# Design review: a minibinder against POP5

The target is ribonuclease P/MRP protein subunit POP5 from land plants (Embryophyta).

Target sequence: MVVFKNRYMVLEMVVGHGLRLADVKITQNDVASAIQESLLVNFGEYGLASSLPSLQVKYVNGGTGICVVRSSRKQYRTIWAAITFVTEIRKLPLVFNLLDLSVQVRVGGQRSSVTQRS

Starting binder sequence: MSDEEEFDKMLIEFLRQMTRNMIRAMRLMKKKAEEGGEESEEEIEEAEELFKKIHEMNMEAFEEFLASDDLEEKYEIAEQNEKKVEKEFELLN

This is the structural model for those sequences.
């Protein structure tokens, strides 16, 4: 029995010349702020307000550049689009590459994961 | 396939296309900067301008894609953006 479906977007940060992610120390807040700004720019105040409650940056590894962003089933496409348009964090040229989209399914308060690839 | 499902597939493919274009431009900037030498400053600047141009092209195409009411028109917008972006990379060669 399936009650909820969440989406986890596994991303890599791709940075420009001369930058080392470990030296920049990009945080969860940095990633969240970048996505929120992109939501505002590309989808307006409504797009930001409708997506923000489900937007969660769950993990950021500054050394490997791996990020995990969780969203609702309803909003993940909008959040994915916003991520696509990020070109910088703190003035550092940076783009995100989506490595994997995973579905988390809740059954009676218990969690399970299913990986989805197109 | 319903119109909603078809739209979702088109959107996903367009987002993937735009991401690939930006990563390609980012990697070009990195490659030019790592080569060094006197002419590398001009090449780095050209790659930086290309990155900005590709981003702007993606943004404009995406706006048109969302504003369109017709699924075939949306498909054409994404395809034309890919062709235009490829031409920009060819001009840099």
């Amino acid at each position: 029995m399936v009650v909820f479906k969440n989406r986890y977007m596994v991303l890599e940060m791709v940075v420009g010349h001369g930058l080392r992610l470990a030296d920049v120390k990009i945080t969860q807040n940095d990633v969240a702020s970048a996505i929120q700004e992109s939501l505002l720019v590309n989808f307006g105040e409504y797009g930001l307000a409708s997506s923000l409650p489900s937007l969660q940056v769950k993990y950021v590894n500054g050394g490997t550049g791996i990020c995990v962003v969780r969203s609702s089933r309803k909003q993940y496409r909008t959040i994915w689009a916003a991520i696509t348009f990020v070109t910088e964090i703190r003035k550092l040229p940076l783009v995100f590459n989506l490595l994997d989209l995973s579905v988390q399914v809740r059954v009676g308060g218990q969690r399970s994961s299913v990986t989805q690839r197109s | 396939m319903s119109d909603e499902e078809e739209f979702d597939k088109m959107l996903i493919e367009f987002l993937r296309q735009m991401t690939r274009n930006m990563i390609r431009a980012m990697r070009l900037m990195k490659k030019k900067a790592e080569e060094g030498g006197e002419e590398s400053e001009e090449e780095i600047e050209e790659a930086e301008e290309l990155f900005k141009k590709i981003h702007e092209m993606n943004m404009e195409a995406f706006e048109e894609f969302l504003a369109s009411d017709d699924l075939e028109e949306k498909y054409e917008i994404a395809e034309q953006n890919e062709k235009k972006v490829e031409k920009e990379f060819e001009l840099l060669n």

None of these binders has been made or assayed, and all structures and binding effects are computed predictions.

## 1. L15E and M26F

Both changes lie in binder helix 1, where L15 rests against target W80, A81 and T84, and M26 nestles among target V15, G16, P93, L94 and V95. Predicted binding is sharply reduced, so the starting design remains the incumbent. The mutant has no reliable bound structure. Burying a charge or crowding in a rigid ring could each be responsible, and the two cannot be separated here.

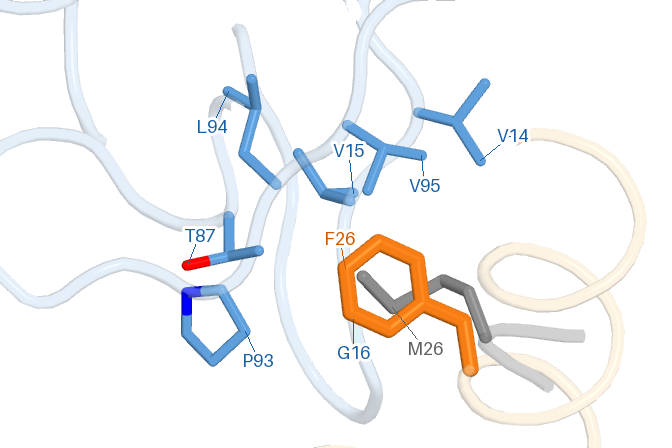
M26F, with the old side chain in gray, the new one in orange, and target V14, V15, G16, T87, P93, L94 and V95 in blue. These views use one predicted model apiece and draw its polar contacts as dashes; some don't hold up in repeat predictions, and the text doesn't count them.

## 2. M59F

Binder M59, on helix 2, lies against target F85. With phenylalanine here, the design is expected to be a weaker binder, and the change is dropped. The ring keeps the F85 contact and also reaches target N42. That polar amide may be a poor partner for a bulky hydrocarbon group.

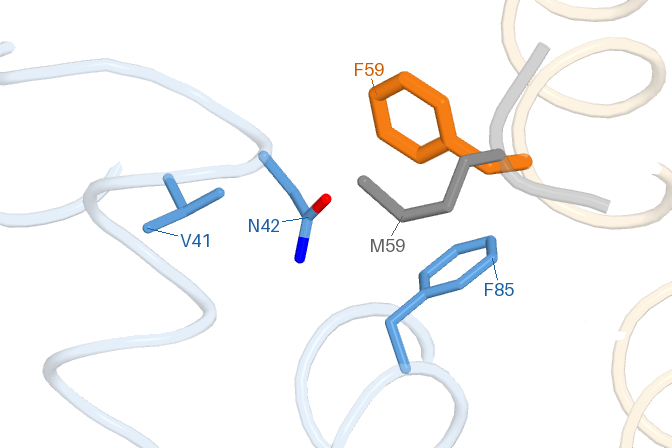
M59F beside target V41, N42 and F85.

## 3. M26T

Threonine replaces the helix 1 methionine that spans target V15, G16 and P93 to V95. Predicted binding is greatly reduced, and M26 stays. No dependable placement on the target emerges. A short, branched, polar side chain probably cannot fill the largely nonpolar space that methionine occupies.

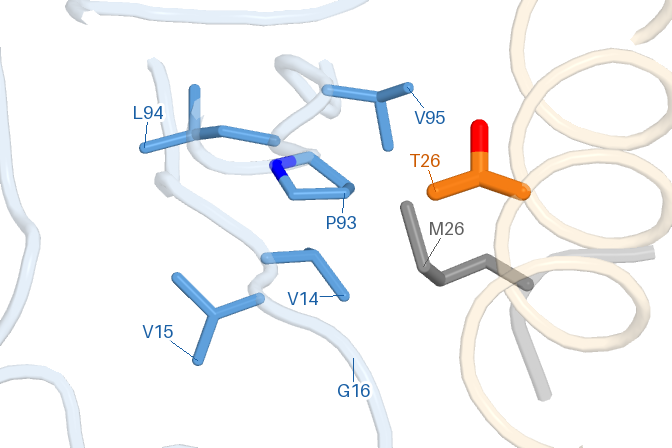
M26T among target V14 to G16 and P93 to V95.

## 4. F62M

On binder helix 2, F62 meets the rings of target F43 and F85. Methionine reduces predicted binding, leaving the incumbent in place. M62 still touches F85 but loses F43, which suggests that a broad aromatic ring is better shaped to engage both.

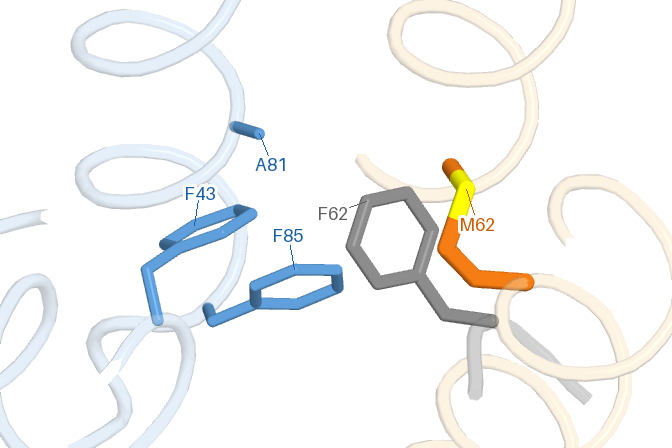
F62M with target F43, A81 and F85.

## 5. A33T and F62V

Binder A33, on helix 1, contacts target loop residue H17, while binder F62 bridges target F43 and F85. This mutant is expected to be a much weaker binder and is set aside. T33 only grazes target H17 and G18, and V62 keeps F85 alone. Binder I23 gains target V95, but binder M18 and H55 both lose F85. The small valine may loosen the packing around that ring, though A33T could share the blame.

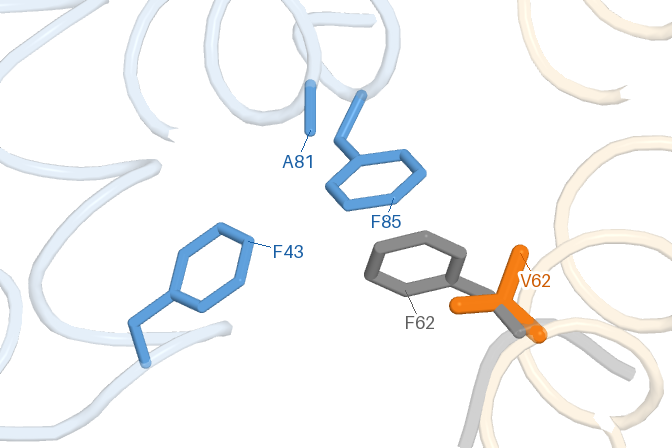
F62V with target F43, A81 and F85.

## 6. D8E

Binder D8, early in helix 1, lies against target R77 and forms a salt bridge with it. Predicted binding is improved by glutamate, and this mutant becomes the incumbent. E8 preserves both interactions and adds a hydrogen bond to target Y76. The extra methylene plausibly lets the same charge reach its partners more easily.

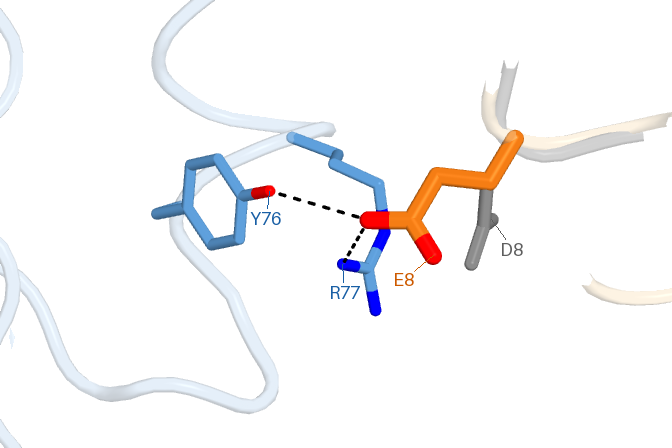
D8E next to target Y76 and R77.

## 7. I23V

In binder helix 1, I23 touches target strand residue N97. Trimming it to valine leaves predicted binding essentially unchanged, and the incumbent keeps isoleucine. V23 still meets N97. Elsewhere, binder T19 gains a hydrogen bond to target T84 and binder R27 a salt bridge to target E12, while binder L15 loses T84. These shifts may offset one another or simply matter little.

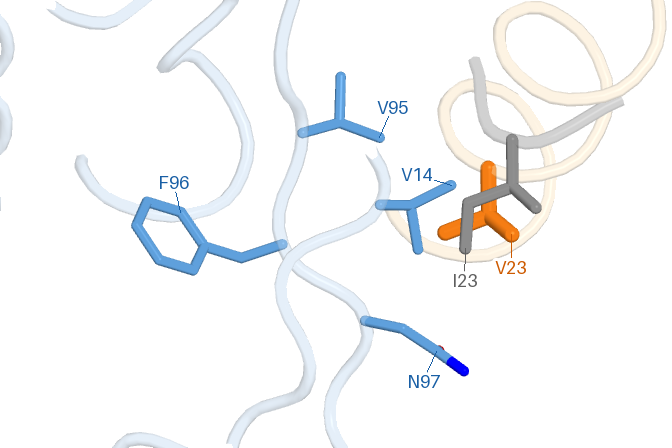
I23V facing target V14, V95, F96 and N97.

## 8. T19R

Binder T19, on helix 1, makes only glancing contact with target T84, F96 and N97. Arginine is expected to give a far weaker binder and is not adopted. The modelled complex is too uncertain to read contacts from. A likely explanation is that this site cannot accommodate a large charged group that needs water or polar partners.

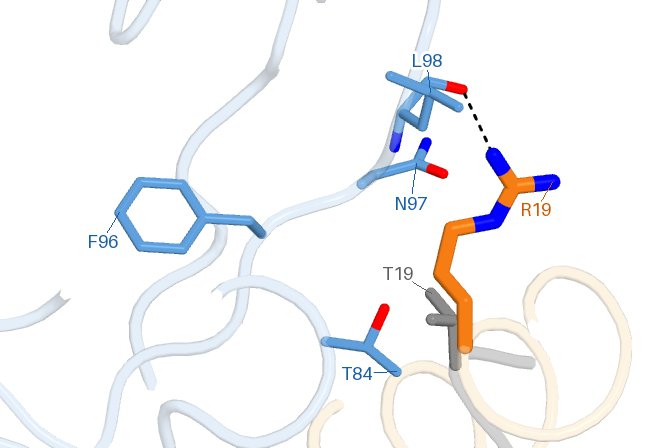
T19R near target T84, F96, N97 and L98.

## 9. T19M and E43R

Binder T19 skims target T84, F96 and N97, whereas E43, on binder helix 2, has no lasting contact with the target. Predicted binding is about the same, so neither change is kept. M19 settles against T84, F96, N97 and target L98, and R43 remains unengaged. Binder I23 gains target V14 and V95, and binder L15 trades T84 for target R77. The contacts do not explain why this fuller packing brings no benefit.

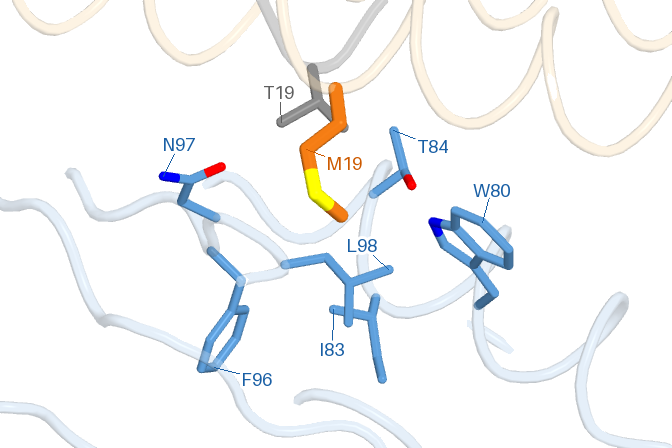
T19M with target W80, I83, T84 and F96 to L98.

## 10. H55Q

H55, on binder helix 2, leans on target F85 and T87. With glutamine, predicted binding is strongly reduced, and histidine is retained. Q55 stays against T87 and even hydrogen bonds to it, but F85 is lost. The flat ring's contact with F85 appears to be worth more than the new polar bond.

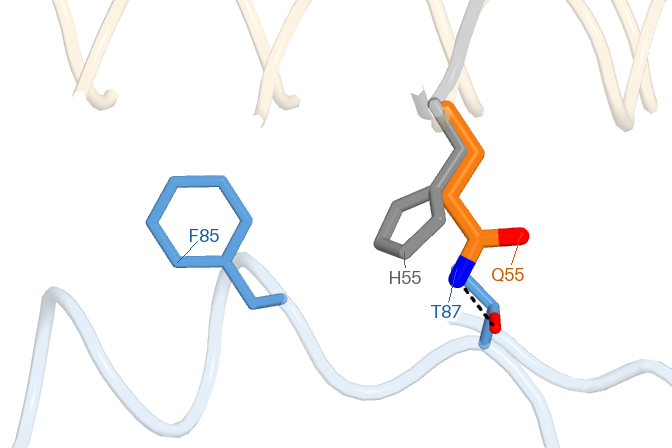
H55Q beside target F85 and T87.

## 11. M26V

Valine takes the place of binder M26, between target V15 and G16 on one side and P93 to V95 on the other. The mutant is expected to be a much weaker binder, and the incumbent stands. It finds no convincing bound arrangement. Valine resembles threonine in shape but is nonpolar, so their shared problem is probably short reach or branching, which also suits a helix poorly.

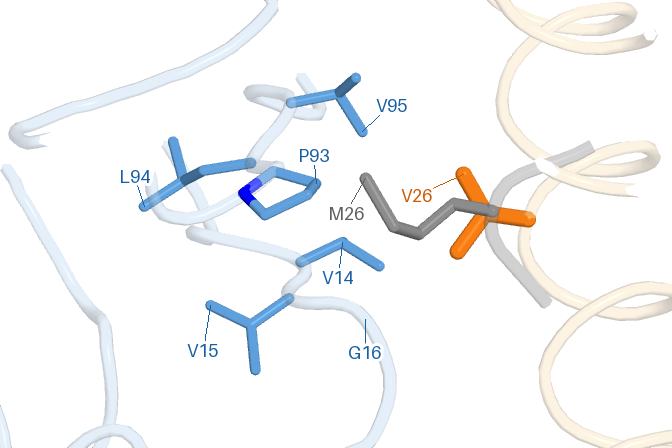
M26V laid onto the earlier design's pose, with target V14 to G16 and P93 to V95.

## 12. M59R

Arginine replaces binder M59, whose partner is target F85. This is expected to be a stronger binder, and the incumbent now carries D8E and M59R. R59 holds on to F85 and hydrogen bonds to target N42, although binder L15 slips off target T84. Arginine seems to suit this mixed surface, offering a nonpolar stem for the ring and a donor tip that methionine and phenylalanine lack.

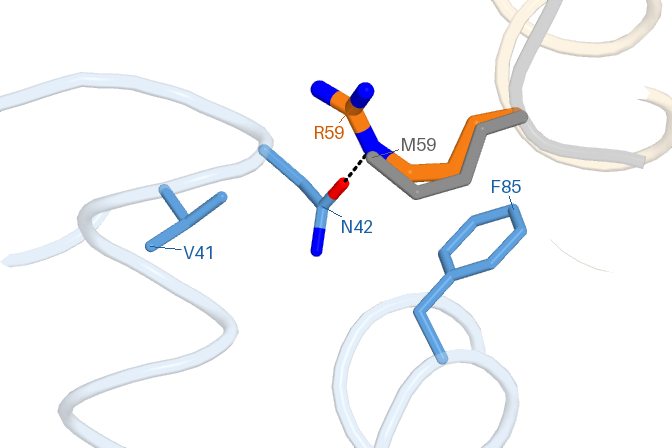
M59R beside target V41, N42 and F85.

## 13. L15F

In the incumbent, L15 on helix 1 sits against target helix residues W80 and A81. Phenylalanine reduces predicted binding severely and is discarded. The binder can no longer be placed with confidence. Space between the two helices is probably too tight for the ring, so hydrophobicity alone is not enough.

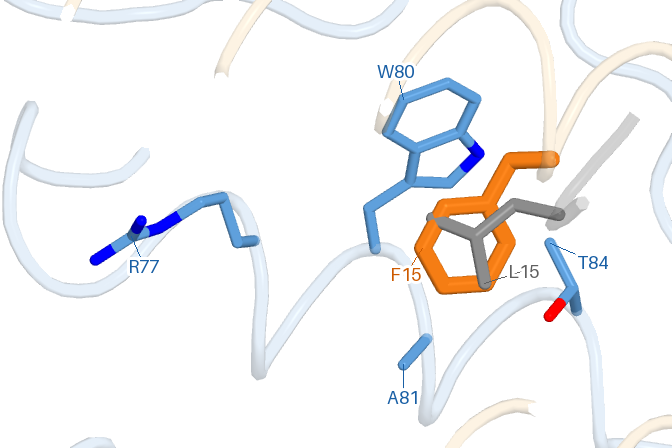
L15F facing target R77, W80, A81 and T84.

## 14. M26Y and R59G

Binder M26 contacts target V15, G16 and P93 to V95, and binder R59 engages target N42 and F85. Predicted binding is greatly reduced, and neither change carries forward. There is no trustworthy complex to inspect. Tyrosine may be too bulky for the methionine site, while glycine removes a contacting side chain and may destabilize helix 2. Either or both could account for the loss.

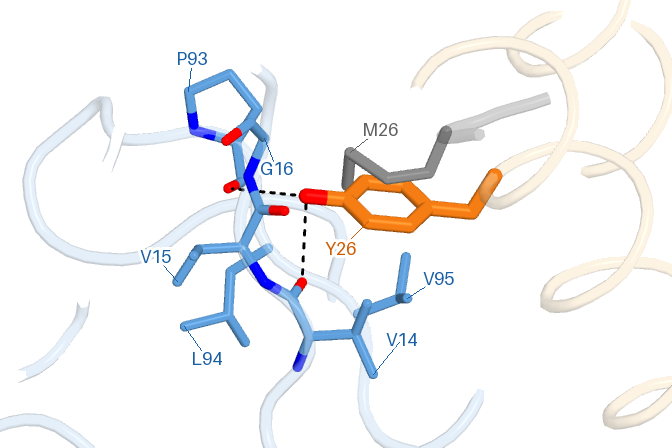
M26Y among target V14 to G16 and P93 to V95.

## 15. K30R

K30, on binder helix 1, touches target loop residue G16. The swap to arginine leaves predicted binding effectively unchanged, so lysine stays. R30 exchanges that contact for a hydrogen bond to the backbone of target V15. With the charge conserved, this looks like an even trade.

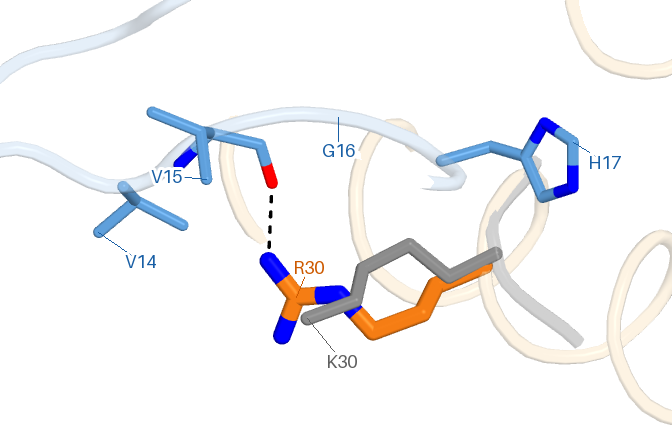
K30R alongside target V14, V15, G16 and H17.

## 16. I12D and T19M

On binder helix 1, I12 rests on target W80, and T19 brushes target T84, F96 and N97. Predicted binding is improved, and both changes join the incumbent. D12 keeps W80 while adding a salt bridge to target R77 and a hydrogen bond to target Q116. M19 fits against T84, F96, N97 and target L98. Binder L15 gains R77 and binder I23 gains target V14, though binder E8 loses its bond to target Y76. Since T19M gives no gain alongside E43R, the aspartate's polar contacts may be important, but this mutant cannot divide the credit.

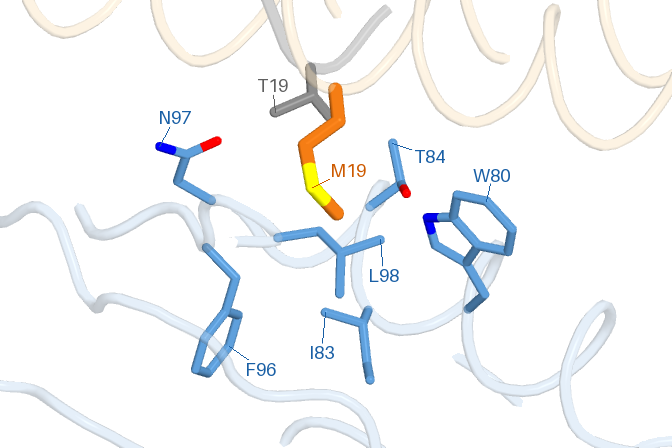
T19M with target W80, I83, T84 and F96 to L98.

## 17. D12L

Binder D12 pairs with target R77, touches target W80 and hydrogen bonds to target Q116. The leucine mutant is expected to be a weaker binder, so aspartate remains. L12 contacts target Y76 and W80 but forfeits both polar interactions. Binder E8 recovers its Y76 bond, while binder L15 loses R77 and binder I23 loses target V14. With M19 held constant, this supports a contribution from the aspartate itself, probably through charge pairing and hydrogen bonding.

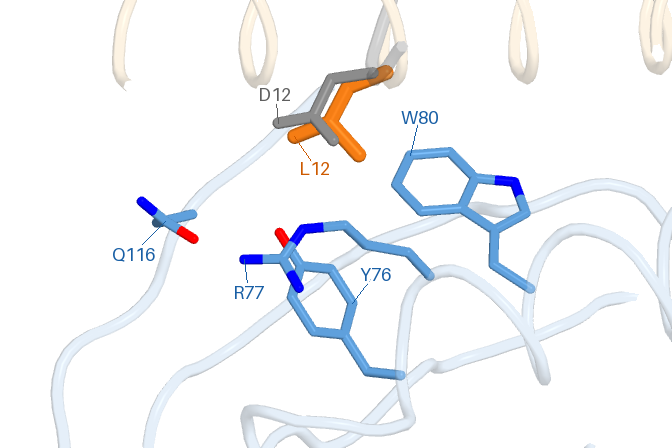
D12L near target Y76, R77, W80 and Q116.

## 18. N58F and R59G

These are neighbors on binder helix 2: N58 just reaches target F85, and R59 lies along that ring while bonding to target N42. Predicted binding is much reduced, and the incumbent holds. F58 makes fuller contact with F85, and binder H55 gains a hydrogen bond to the F85 backbone. However, G59 loses N42 and scarcely meets F85, and binder D12 loses target Q116. Replacing arginine with flexible glycine is a plausible cause, but a cost from F58 cannot be excluded.

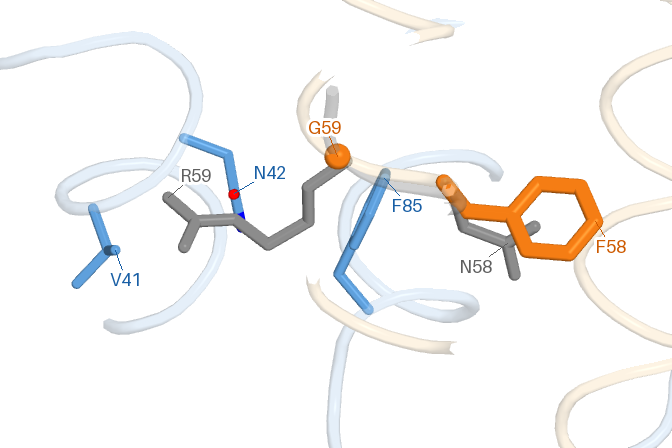
N58F and R59G with target V41, N42 and F85.

## The resulting design

The best design overall is mutant 16, which carries D8E, I12D, T19M and M59R. It is expected to be a much stronger binder than the starting design, and its interface is modelled with confidence.

Final binder sequence: MSDEEEFEKMLDEFLRQMMRNMIRAMRLMKKKAEEGGEESEEEIEEAEELFKKIHEMNREAFEEFLASDDLEEKYEIAEQNEKKVEKEFELLN

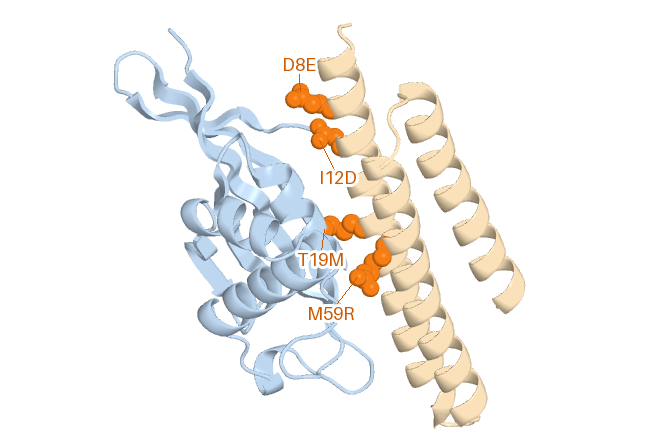
The whole final complex, with the target in pale blue, the binder in pale orange, and the side chains changed by D8E, I12D, T19M and M59R as orange spheres.

## What POP5 wants from a binder

Along binder helix 1, the predictions favor closely fitted nonpolar side chains: leucine at 15 against target W80 and A81, and methionine at 26 between target V15, G16 and P93 to V95. Methionine at binder position 19 fills the space by target T84 and F96 to L98, although its separate benefit is unproven. Earlier in the helix, they favor acids around target R77, with glutamate at 8 and aspartate at 12.

On binder helix 2, the preferred residues each touch target F85 and another partner. Histidine at 55 also reaches target T87, arginine at 59 bonds to target N42, and phenylalanine at 62 meets target F43. Binder positions 23 and 30, on helix 1, accept the conservative changes tried without predicted gain.

The predictions argue against short branched residues at binder position 26, phenylalanine at 15 or 59, arginine at 19, leucine at 12, and giving up the rings at 55 or 62. Glutamate at 15, aromatics at 26 and glycine at 59 are also suspect, though each appears only in paired changes. Overall, new polar bonds are favored where the existing packing survives, especially around target W80 and F85.